# Side-chain replacements in an antibody Fv against an expansin-like protein

A leucine on a loop of the target, modelled against tyrosine, asparagine and phenylalanine side chains of the antibody, was the most distinctive residue of the site. The target was an expansin-like EG45 domain-containing protein from Magnoliopsida, and the site continued across its neighbouring strands. All structures and binding outcomes described here were computed by a predictive model, and none was measured.

Target sequence: MKMQKQRVLTFLLFTASLTFPSLIHSLGAKCAANAPSVQQTQVGNGYPPKFMVEVQNNCPMCPVINIHLKCGGFPQALVNPRLLKVVAPDDCVVNGGLPLSPLQEISFNYSHQKFLMHPSSWSFQCE

Starting Fv: VH: EVQLQESGPGLVKPGGSLSLSCAASGFTFSDYYMSWVRQTPERGLEWVAYIFDDPDFNYAPSTVKGRFTVSRDNAKNTLYLQMNSLTSEDTAVYYCAAKDKNFGWGVEYWGQGTLVTVSS VL: DIQMTQSPASLSASVGDRVTITCRASENINYKLAWYQQKPGKSPKLLVYNALFLYEGVPSRFSGSGSGTDFSLTISSLQPEDFATYYCQHGRKYPRTFGSGTKLEIK

Computed backbone of the complex, before any changes:
Amino acid sequence: MKMQKQRVLTFLLFTASLTFPSLIHSLGAKCAANAPSVQQTQVGNGYPPKFMVEVQNNCPMCPVINIHLKCGGFPQALVNPRLLKVVAPDDCVVNGGLPLSPLQEISFNYSHQKFLMHPSSWSFQCE
Amino acid sequence: EVQLQESGPGLVKPGGSLSLSCAASGFTFSDYYMSWVRQTPERGLEWVAYIFDDPDFNYAPSTVKGRFTVSRDNAKNTLYLQMNSLTSEDTAVYYCAAKDKNFGWGVEYWGQGTLVTVSS
Amino acid sequence: DIQMTQSPASLSASVGDRVTITCRASENINYKLAWYQQKPGKSPKLLVYNALFLYEGVPSRFSGSGSGTDFSLTISSLQPEDFATYYCQHGRKYPRTFGSGTKLEIK
């Protein structure tokens, strides 16, 4: 009876200790609701249209790396590859994959008919 | 040391024109978005012109559209504002302001302001 | 356009007081909010960027908080040099509009 209760208590403490720290680290749930965003604003009144594109890390706590956008047929010649690099059809890398600090944005512009852009993958570096 | 120095104050009759300039130093001018912001006690702060690092990309709100033209010379580190068809509603202190294009949202540098008076 | 509503329009306080002023955006601006201090006859000075972060050189008694539509600037222990007008400004869309200001006066 005493041995059983002590084993159960030891097991619960051991399992809680192993699972609780791991679960907290695994949950890296920091910024799960803070995915990067892309906003395009048409500026000026000229033709072809001119757009300002803003890509933001919406996480207030962690840097983000390796932001990829679905960018359609975006031509590399429209933008400096240090800002947006076309790596495959419908796949563009923001900032060369380098970190954006918490809440940092990076901006670029282009003159062309609008290309739809939205984030496809990214990694928060909360550790 | 960062400095933004607007041109001196101006007095203009209604219907007239005025050109403002802002000389910048102490930072890499071409890395900054530039703007003109005006202020009165009645209306507070109002953003009246934006210009991006590429001078071909600029914006003016409807309150001054067609009358105000912003430009910049990145080689001379200078921001400009051409104001035409001025009315008494344009009387204000005009600030030159600079925001690092990759900084988070906040306008880091402001000039001292220059008074523009539109009066008979 | 996004409207920025500041409260209160004016506030009287004593040195050493804790004061909080607020700013509400008419739509979600995430963290794209700045706070400025302006003294009479001077240009605005940046205090807080991205709603939360103190600009370099700003005293630690200042703090910003909030996200989305509701934001606050707090001064934990008011100093004589803090009597000024405070403005918020959003950076979400064009135009980047300002709040109407909160004038902080000596009681």

Antibody residues are marked HC (heavy chain) or LC (light chain) and numbered sequentially along each chain; unmarked residues belong to the target. Each round modified the best design so far, called the parent.

Initially, LC Tyr31, LC Asn50 and LC Phe53 lay against Leu103, while LC Lys32 and LC Arg96 formed salt bridges with Glu54. HC Phe52 and HC Phe57 covered a patch around Val43.

## Round 1: HC p.Asn58Gln / LC p.Lys32His / LC p.Leu52Tyr

The calculation strongly disfavored these replacements. In the parent, LC Lys32 paired with Glu54 and Glu105, whereas the other replaced residues only grazed the target. A shorter, mostly neutral histidine may have been unable to sustain those salt bridges, but the variant could not be placed reliably.

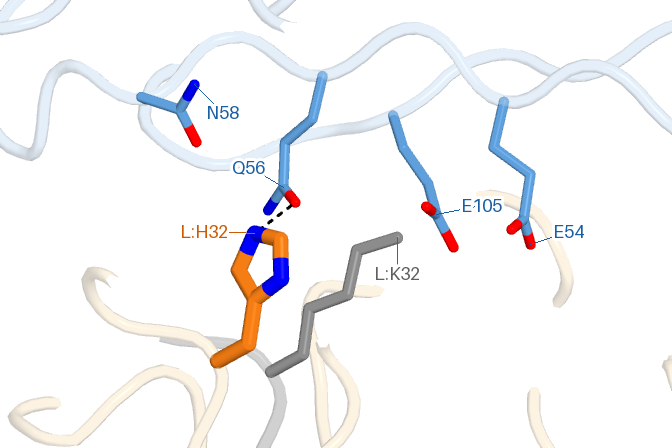
LC p.Lys32His is shown with Glu54, Gln56, Asn58 and Glu105, with the old side chain gray, the new one orange and target residues blue. Throughout, dashed lines are the polar contacts of just the one model drawn; a bond that most other predictions lack is treated as absent in the text.

## Round 2: HC p.Phe52Ser / LC p.Tyr31Phe

Predicted affinity fell sharply, and no dependable binding geometry emerged. Serine removed the HC ring that had rested on Val43 and Met52, while phenylalanine removed the hydroxyl from the LC ring beside Pro60 and Leu103. Either loss could have been responsible.

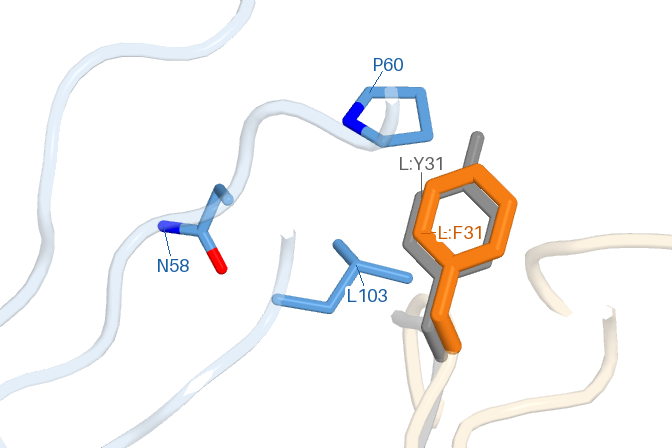
LC p.Tyr31Phe is shown with Asn58, Pro60 and Leu103.

## Round 3: HC p.Asn102Asp / LC p.Tyr31Ile / LC p.Arg92Val

This variant was predicted to bind far more weakly, and its placement was uncertain. Isoleucine lacks the flat ring that had met Pro60 and Leu103, and aspartate may have brought negative charge too near Glu105. LC Arg92 had bonded to Gln39 through its backbone, which valine could in principle also do.

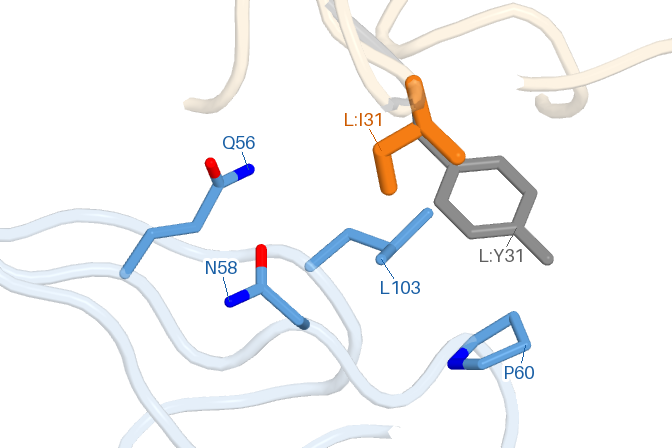
LC p.Tyr31Ile, superimposed on the parent's pose, is shown with Gln56, Asn58, Pro60 and Leu103.

## Round 4: HC p.Asn102Gln

Predicted affinity was essentially unchanged, so the replacement was not kept. The asparagine had brushed Gln104 and Glu105, and the glutamine formed a backbone hydrogen bond to Gln104 that apparently added little.

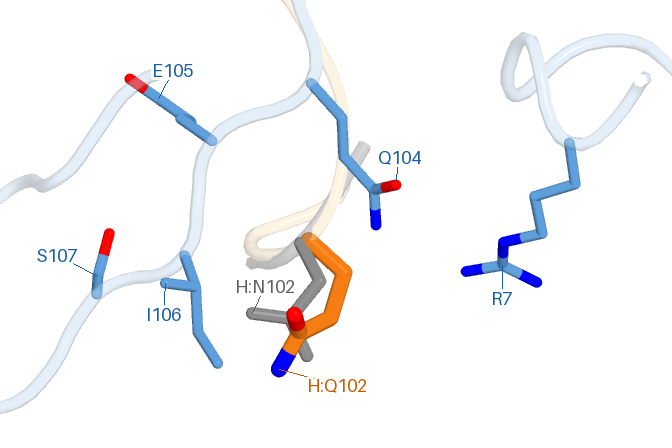
HC p.Asn102Gln is shown with Gln104, Glu105 and their neighbours.

## Round 5: HC p.Phe103Glu / LC p.Tyr31Leu / LC p.Leu52Ile

The combination was predicted to destabilize the complex severely. Without a trustworthy pose, the cause remained conjectural. The aromatic ring against Pro60 and Leu103 was gone, and an acid had replaced HC Phe103, which had lightly touched the likewise acidic Glu105.

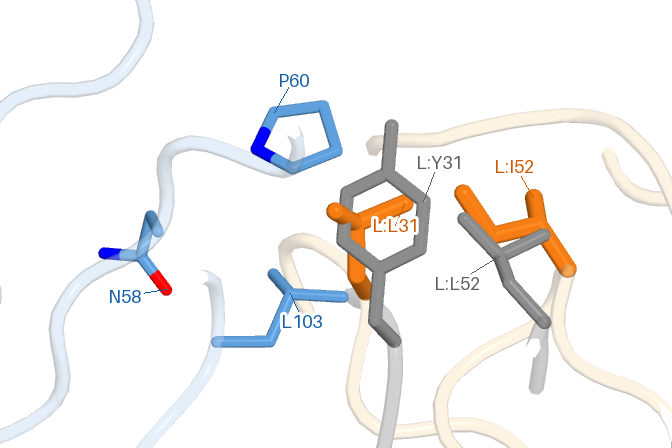
LC p.Tyr31Leu / LC p.Leu52Ile is shown with Asn58, Pro60 and Leu103.

## Round 6: HC p.Phe52Met / HC p.Phe57Val / LC p.Lys32Tyr

Weaker binding was predicted. The smaller HC side chains no longer covered Val43, Lys50 or Tyr110, and LC Tyr32 exchanged the lysine's salt bridges for hydrogen bonds to Asn58 and the Asn57 backbone. The antibody shifted, losing the LC Asn50 hydrogen bond and LC Phe53 packing at Leu103. The new contacts apparently did not compensate.

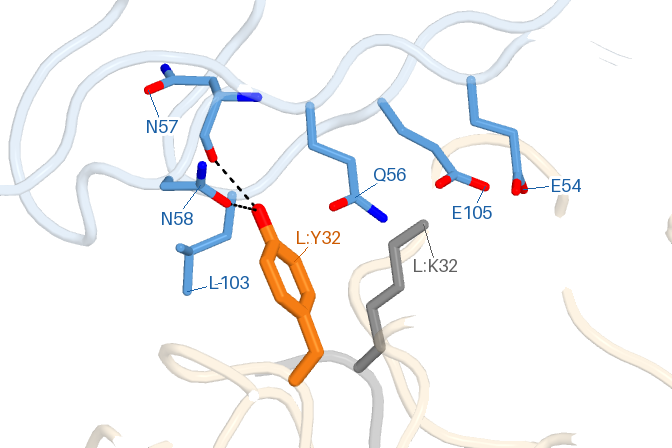
LC p.Lys32Tyr is shown with Glu54, Gln56, Asn57, Asn58, Leu103 and Glu105.

## Round 7: LC p.Lys32Arg

Predicted affinity rose, and this variant became the parent. Arginine kept the packing against Gln56 and the salt bridge to Glu105, though not that to Glu54. LC Asn30 gained a hydrogen bond and packing with Asn58, while hydrogen bonds from the antibody backbone to Lys50 and Gln39 disappeared. The gain belonged to arginine alone, perhaps because its longer reach preserved charge pairing while letting the loop settle against Asn58.

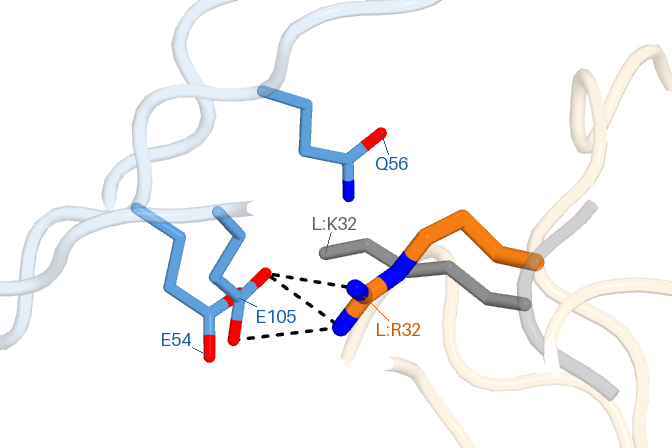
LC p.Lys32Arg is shown with Glu54, Gln56 and Glu105.

## Round 8: HC p.Trp105Gly / LC p.Tyr94Phe

The calculation favored this pair, and both were carried forward. LC Phe94 stayed against Thr41 but gave up the tyrosine's Met52 contact and hydrogen bond to Glu54. Elsewhere, HC Tyr33 bonded to Ser107, HC Phe52 met Val43, and the backbones of HC Asn58 and target Gly44 paired. Neither residue at HC position 105 touched the target consistently, so any effect there was probably indirect.

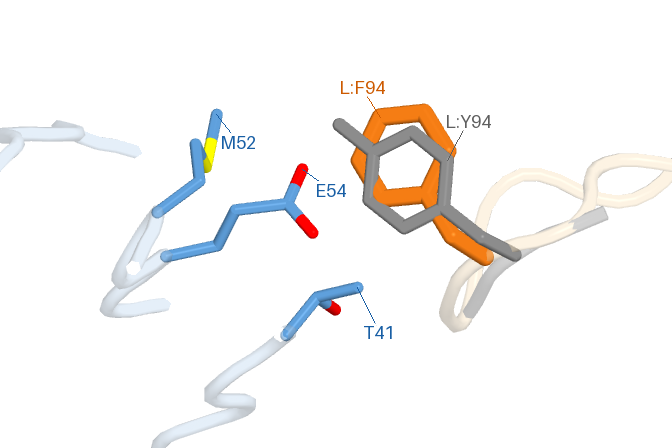
LC p.Tyr94Phe is shown with Thr41, Met52 and Glu54.

## Round 9: HC p.Asp53Ser / LC p.Asn30His / LC p.Arg32Ile

The calculation was indifferent to these replacements, and the parent was retained. By now LC Arg32 was hydrogen-bonded to Asn58 and the backbones of Asn57 and Leu103. Isoleucine kept only the Gln56 packing, and LC His30 lay against Asn58 without bonding to it. The contacts did not explain why these losses were tolerated.

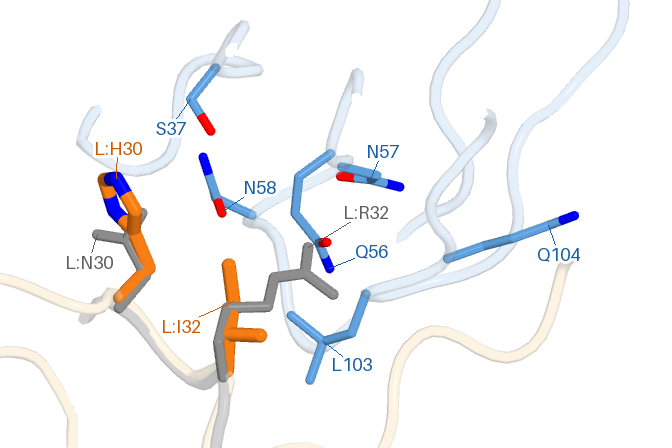
LC p.Asn30His / LC p.Arg32Ile is shown with Gln56, Asn57, Asn58 and Leu103.

## Round 10: HC p.Tyr33Leu / LC p.Tyr31Gly

Predicted affinity dropped steeply. Neither new residue held a lasting contact, whereas HC Tyr33 had engaged Met52 and Ser107 and LC Tyr31 had covered Pro60 and Leu103. A new salt bridge from HC Lys99 to Glu105 seemed a poor exchange for the rings.

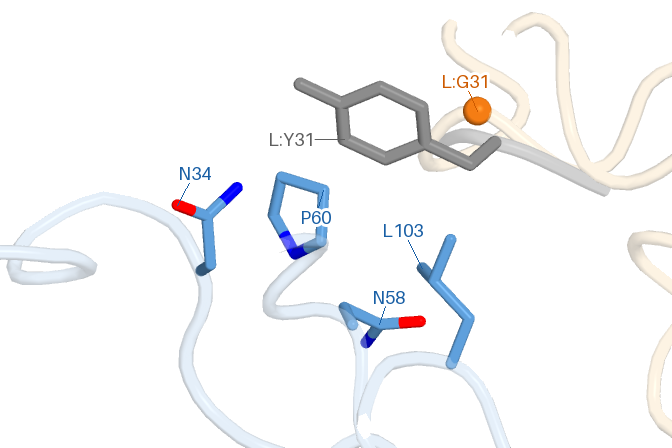
LC p.Tyr31Gly is shown with Asn34, Asn58, Pro60 and Leu103.

## Round 11: HC p.Phe57Tyr / LC p.Arg32Met

This pair was disfavored by the calculation. HC Tyr57 reproduced the phenylalanine's contacts, but methionine, which has no side-chain donor, lost the arginine's hydrogen bonds. That loss was a plausible cause, although its tolerance in round 9 left open a cost from the added hydroxyl.

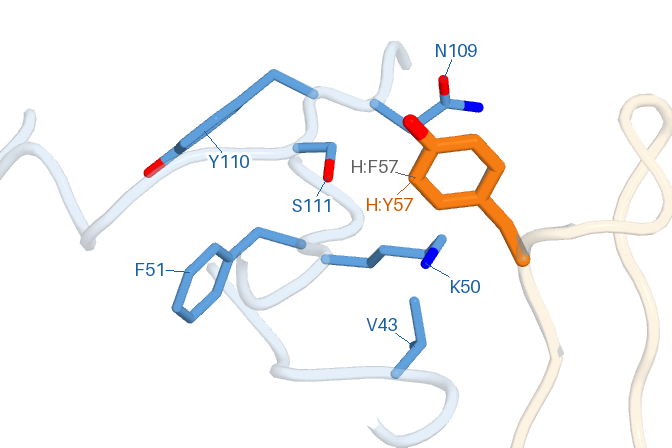
HC p.Phe57Tyr is shown with Val43, Lys50, Asn109 and Tyr110.

## Round 12: HC p.Asp56Trp / LC p.Arg32Met

Much weaker binding was predicted. LC Met32 again retained only Gln56, and LC Arg92 lost a hydrogen bond to Gln39. HC Trp56 lay against Lys50 and bonded to it through the backbone. The deeper fall than in round 11 nevertheless suggested a penalty for adding bulk or removing negative charge beside that lysine.

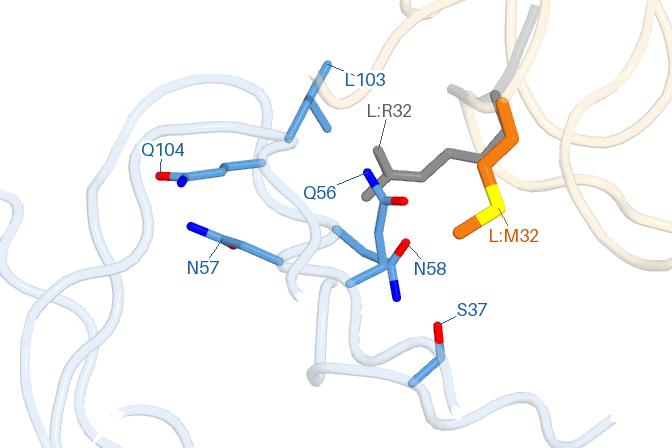
LC p.Arg32Met is shown with Gln56, Asn57, Asn58 and Leu103.

## Round 13: HC p.Asn58Lys / LC p.Tyr31Arg / LC p.Phe53Leu

These replacements were predicted to destabilize the complex greatly. LC Arg31 bonded to the Asn58 backbone instead of covering Pro60 and Leu103, and HC Lys58 lost the backbone pairing with Gly44, although LC Leu53 still met Leu103. In the shifted pose, LC Arg32 gained salt bridges to Glu54 and Glu105 while LC Asn30 left Asn58. Charge pairing apparently could not offset the lost fit.

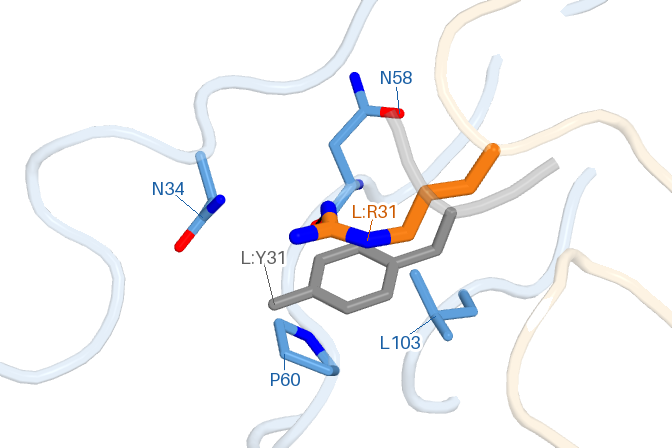
LC p.Tyr31Arg is shown with Asn34, Asn58, Pro60 and Leu103.

## Round 14: HC p.Asn58Phe / HC p.Asn102Gln / HC p.Gly106Gln

This variant was predicted to bind more tightly and became the parent. HC Phe58 preserved the backbone hydrogen bond with Gly44 and added packing against Gly44 and Asn45, where glycine's lack of a side chain could let a ring approach closely. Neither glutamine made a persistent contact, so the phenylalanine was the likeliest contributor, though it was never tested alone.

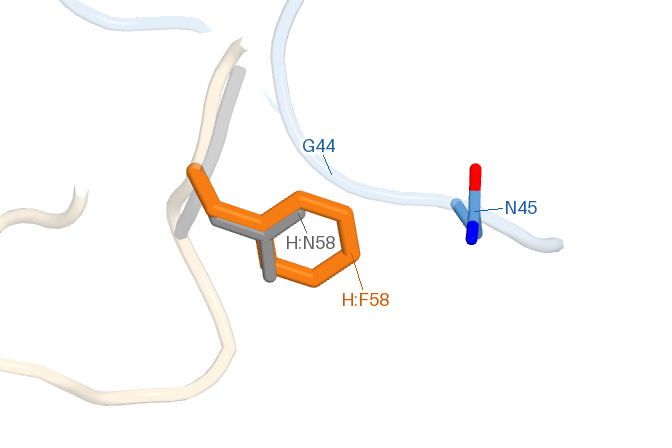
HC p.Asn58Phe is shown with Gly44 and Asn45.

## Round 15: HC p.Tyr33Phe / HC p.Asp53Ser / LC p.Tyr31Ile

The calculation heavily disfavored this set. HC Phe33 kept Met52 but had no hydroxyl for Ser107, and LC Ile31 reached Leu103 but not Pro60. HC Phe57 also left Tyr110, and LC Asn50 lost its bond to the Leu103 backbone, suggesting that both chains had loosened.

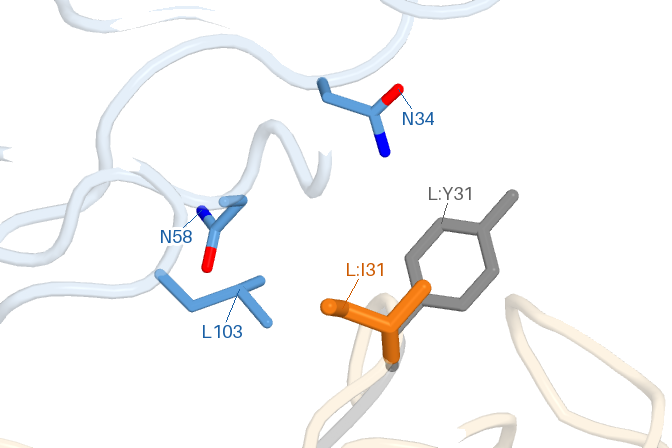
LC p.Tyr31Ile is shown with Asn34, Asn58 and Leu103, with the parent superimposed on the new pose.

## Round 16: HC p.Tyr33Lys / LC p.Arg32Gln / LC p.Phe94Ile

Predicted affinity fell. HC Lys33 bonded to Ser107 but no longer covered Met52, the shorter LC Gln32 engaged only Gln56, and LC Ile94 met Met52 instead of Thr41. HC Tyr59 also left Thr41. New contacts from HC Gln102 to Gln104 and Glu105 were apparently insufficient to balance these losses.

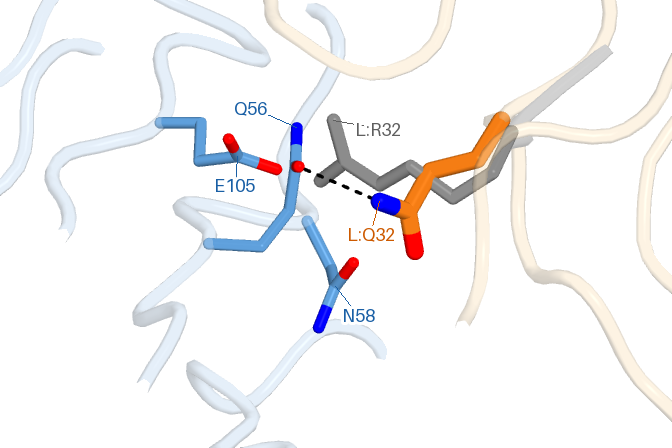
LC p.Arg32Gln is shown with Gln56, Asn58 and Glu105, with the parent superimposed on the new pose.

## Round 17: HC p.Tyr33Glu / HC p.Phe57Trp / LC p.Arg92Ser

The variant was predicted to bind more weakly. HC Glu33 disengaged from Met52 and Ser107, HC Trp57 lost Tyr110 despite its larger ring, and LC Ser92 traded packing at Gln39 for a backbone hydrogen bond to Gln56. A carboxylate probably suited the nonpolar Met52 poorly, but the contributions could not be separated.

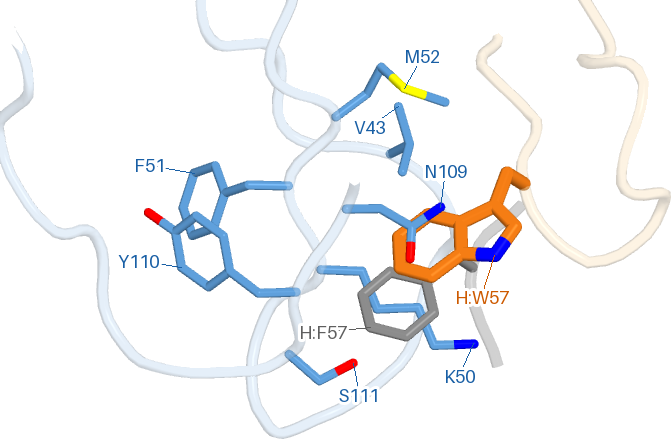
HC p.Phe57Trp is shown with Val43, Lys50, Asn109 and Tyr110.

## The resulting design

The best design was that of round 14, which was predicted to bind far more tightly than the starting Fv. It carried HC p.Asn58Phe / HC p.Asn102Gln / HC p.Trp105Gly / HC p.Gly106Gln / LC p.Lys32Arg / LC p.Tyr94Phe, and its interface was modelled with confidence.

Final Fv: VH: EVQLQESGPGLVKPGGSLSLSCAASGFTFSDYYMSWVRQTPERGLEWVAYIFDDPDFFYAPSTVKGRFTVSRDNAKNTLYLQMNSLTSEDTAVYYCAAKDKQFGGQVEYWGQGTLVTVSS VL: DIQMTQSPASLSASVGDRVTITCRASENINYRLAWYQQKPGKSPKLLVYNALFLYEGVPSRFSGSGSGTDFSLTISSLQPEDFATYYCQHGRKFPRTFGSGTKLEIK

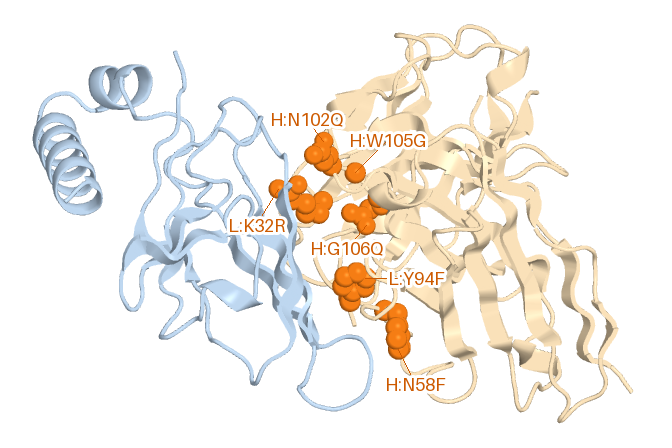
The whole final complex is shown with the target pale blue, the antibody pale orange and side chains that differ from the start as orange spheres.

In the light chain, the predictions favored LC Tyr31 against Pro60 and Leu103, supported at the leucine by LC Asn50 and LC Phe53. They preferred arginine to lysine at LC position 32, where it joined LC Asn30 in hydrogen bonding to Asn58, although isoleucine was tolerated in one combination. LC Phe94 on Thr41 and LC Arg96 opposite Glu54 extended the interface over the strands.

In the heavy chain, they favored an aromatic surface: HC Tyr33 with its ring on Met52 and its hydroxyl toward Ser107, HC Phe52, HC Phe57 and HC Tyr59 around Val43, and HC Phe58 over Gly44 and Asn45.

The clearest change to avoid was replacing LC Tyr31, since every variant lacking it was strongly disfavored. Variants that replaced HC Tyr33, HC Phe52 or HC Phe57, or put methionine at LC position 32, were also disfavored, though all these changes came with others. Overall, the predictions favored keeping well-fitted rings over trading them for additional hydrogen bonds or salt bridges.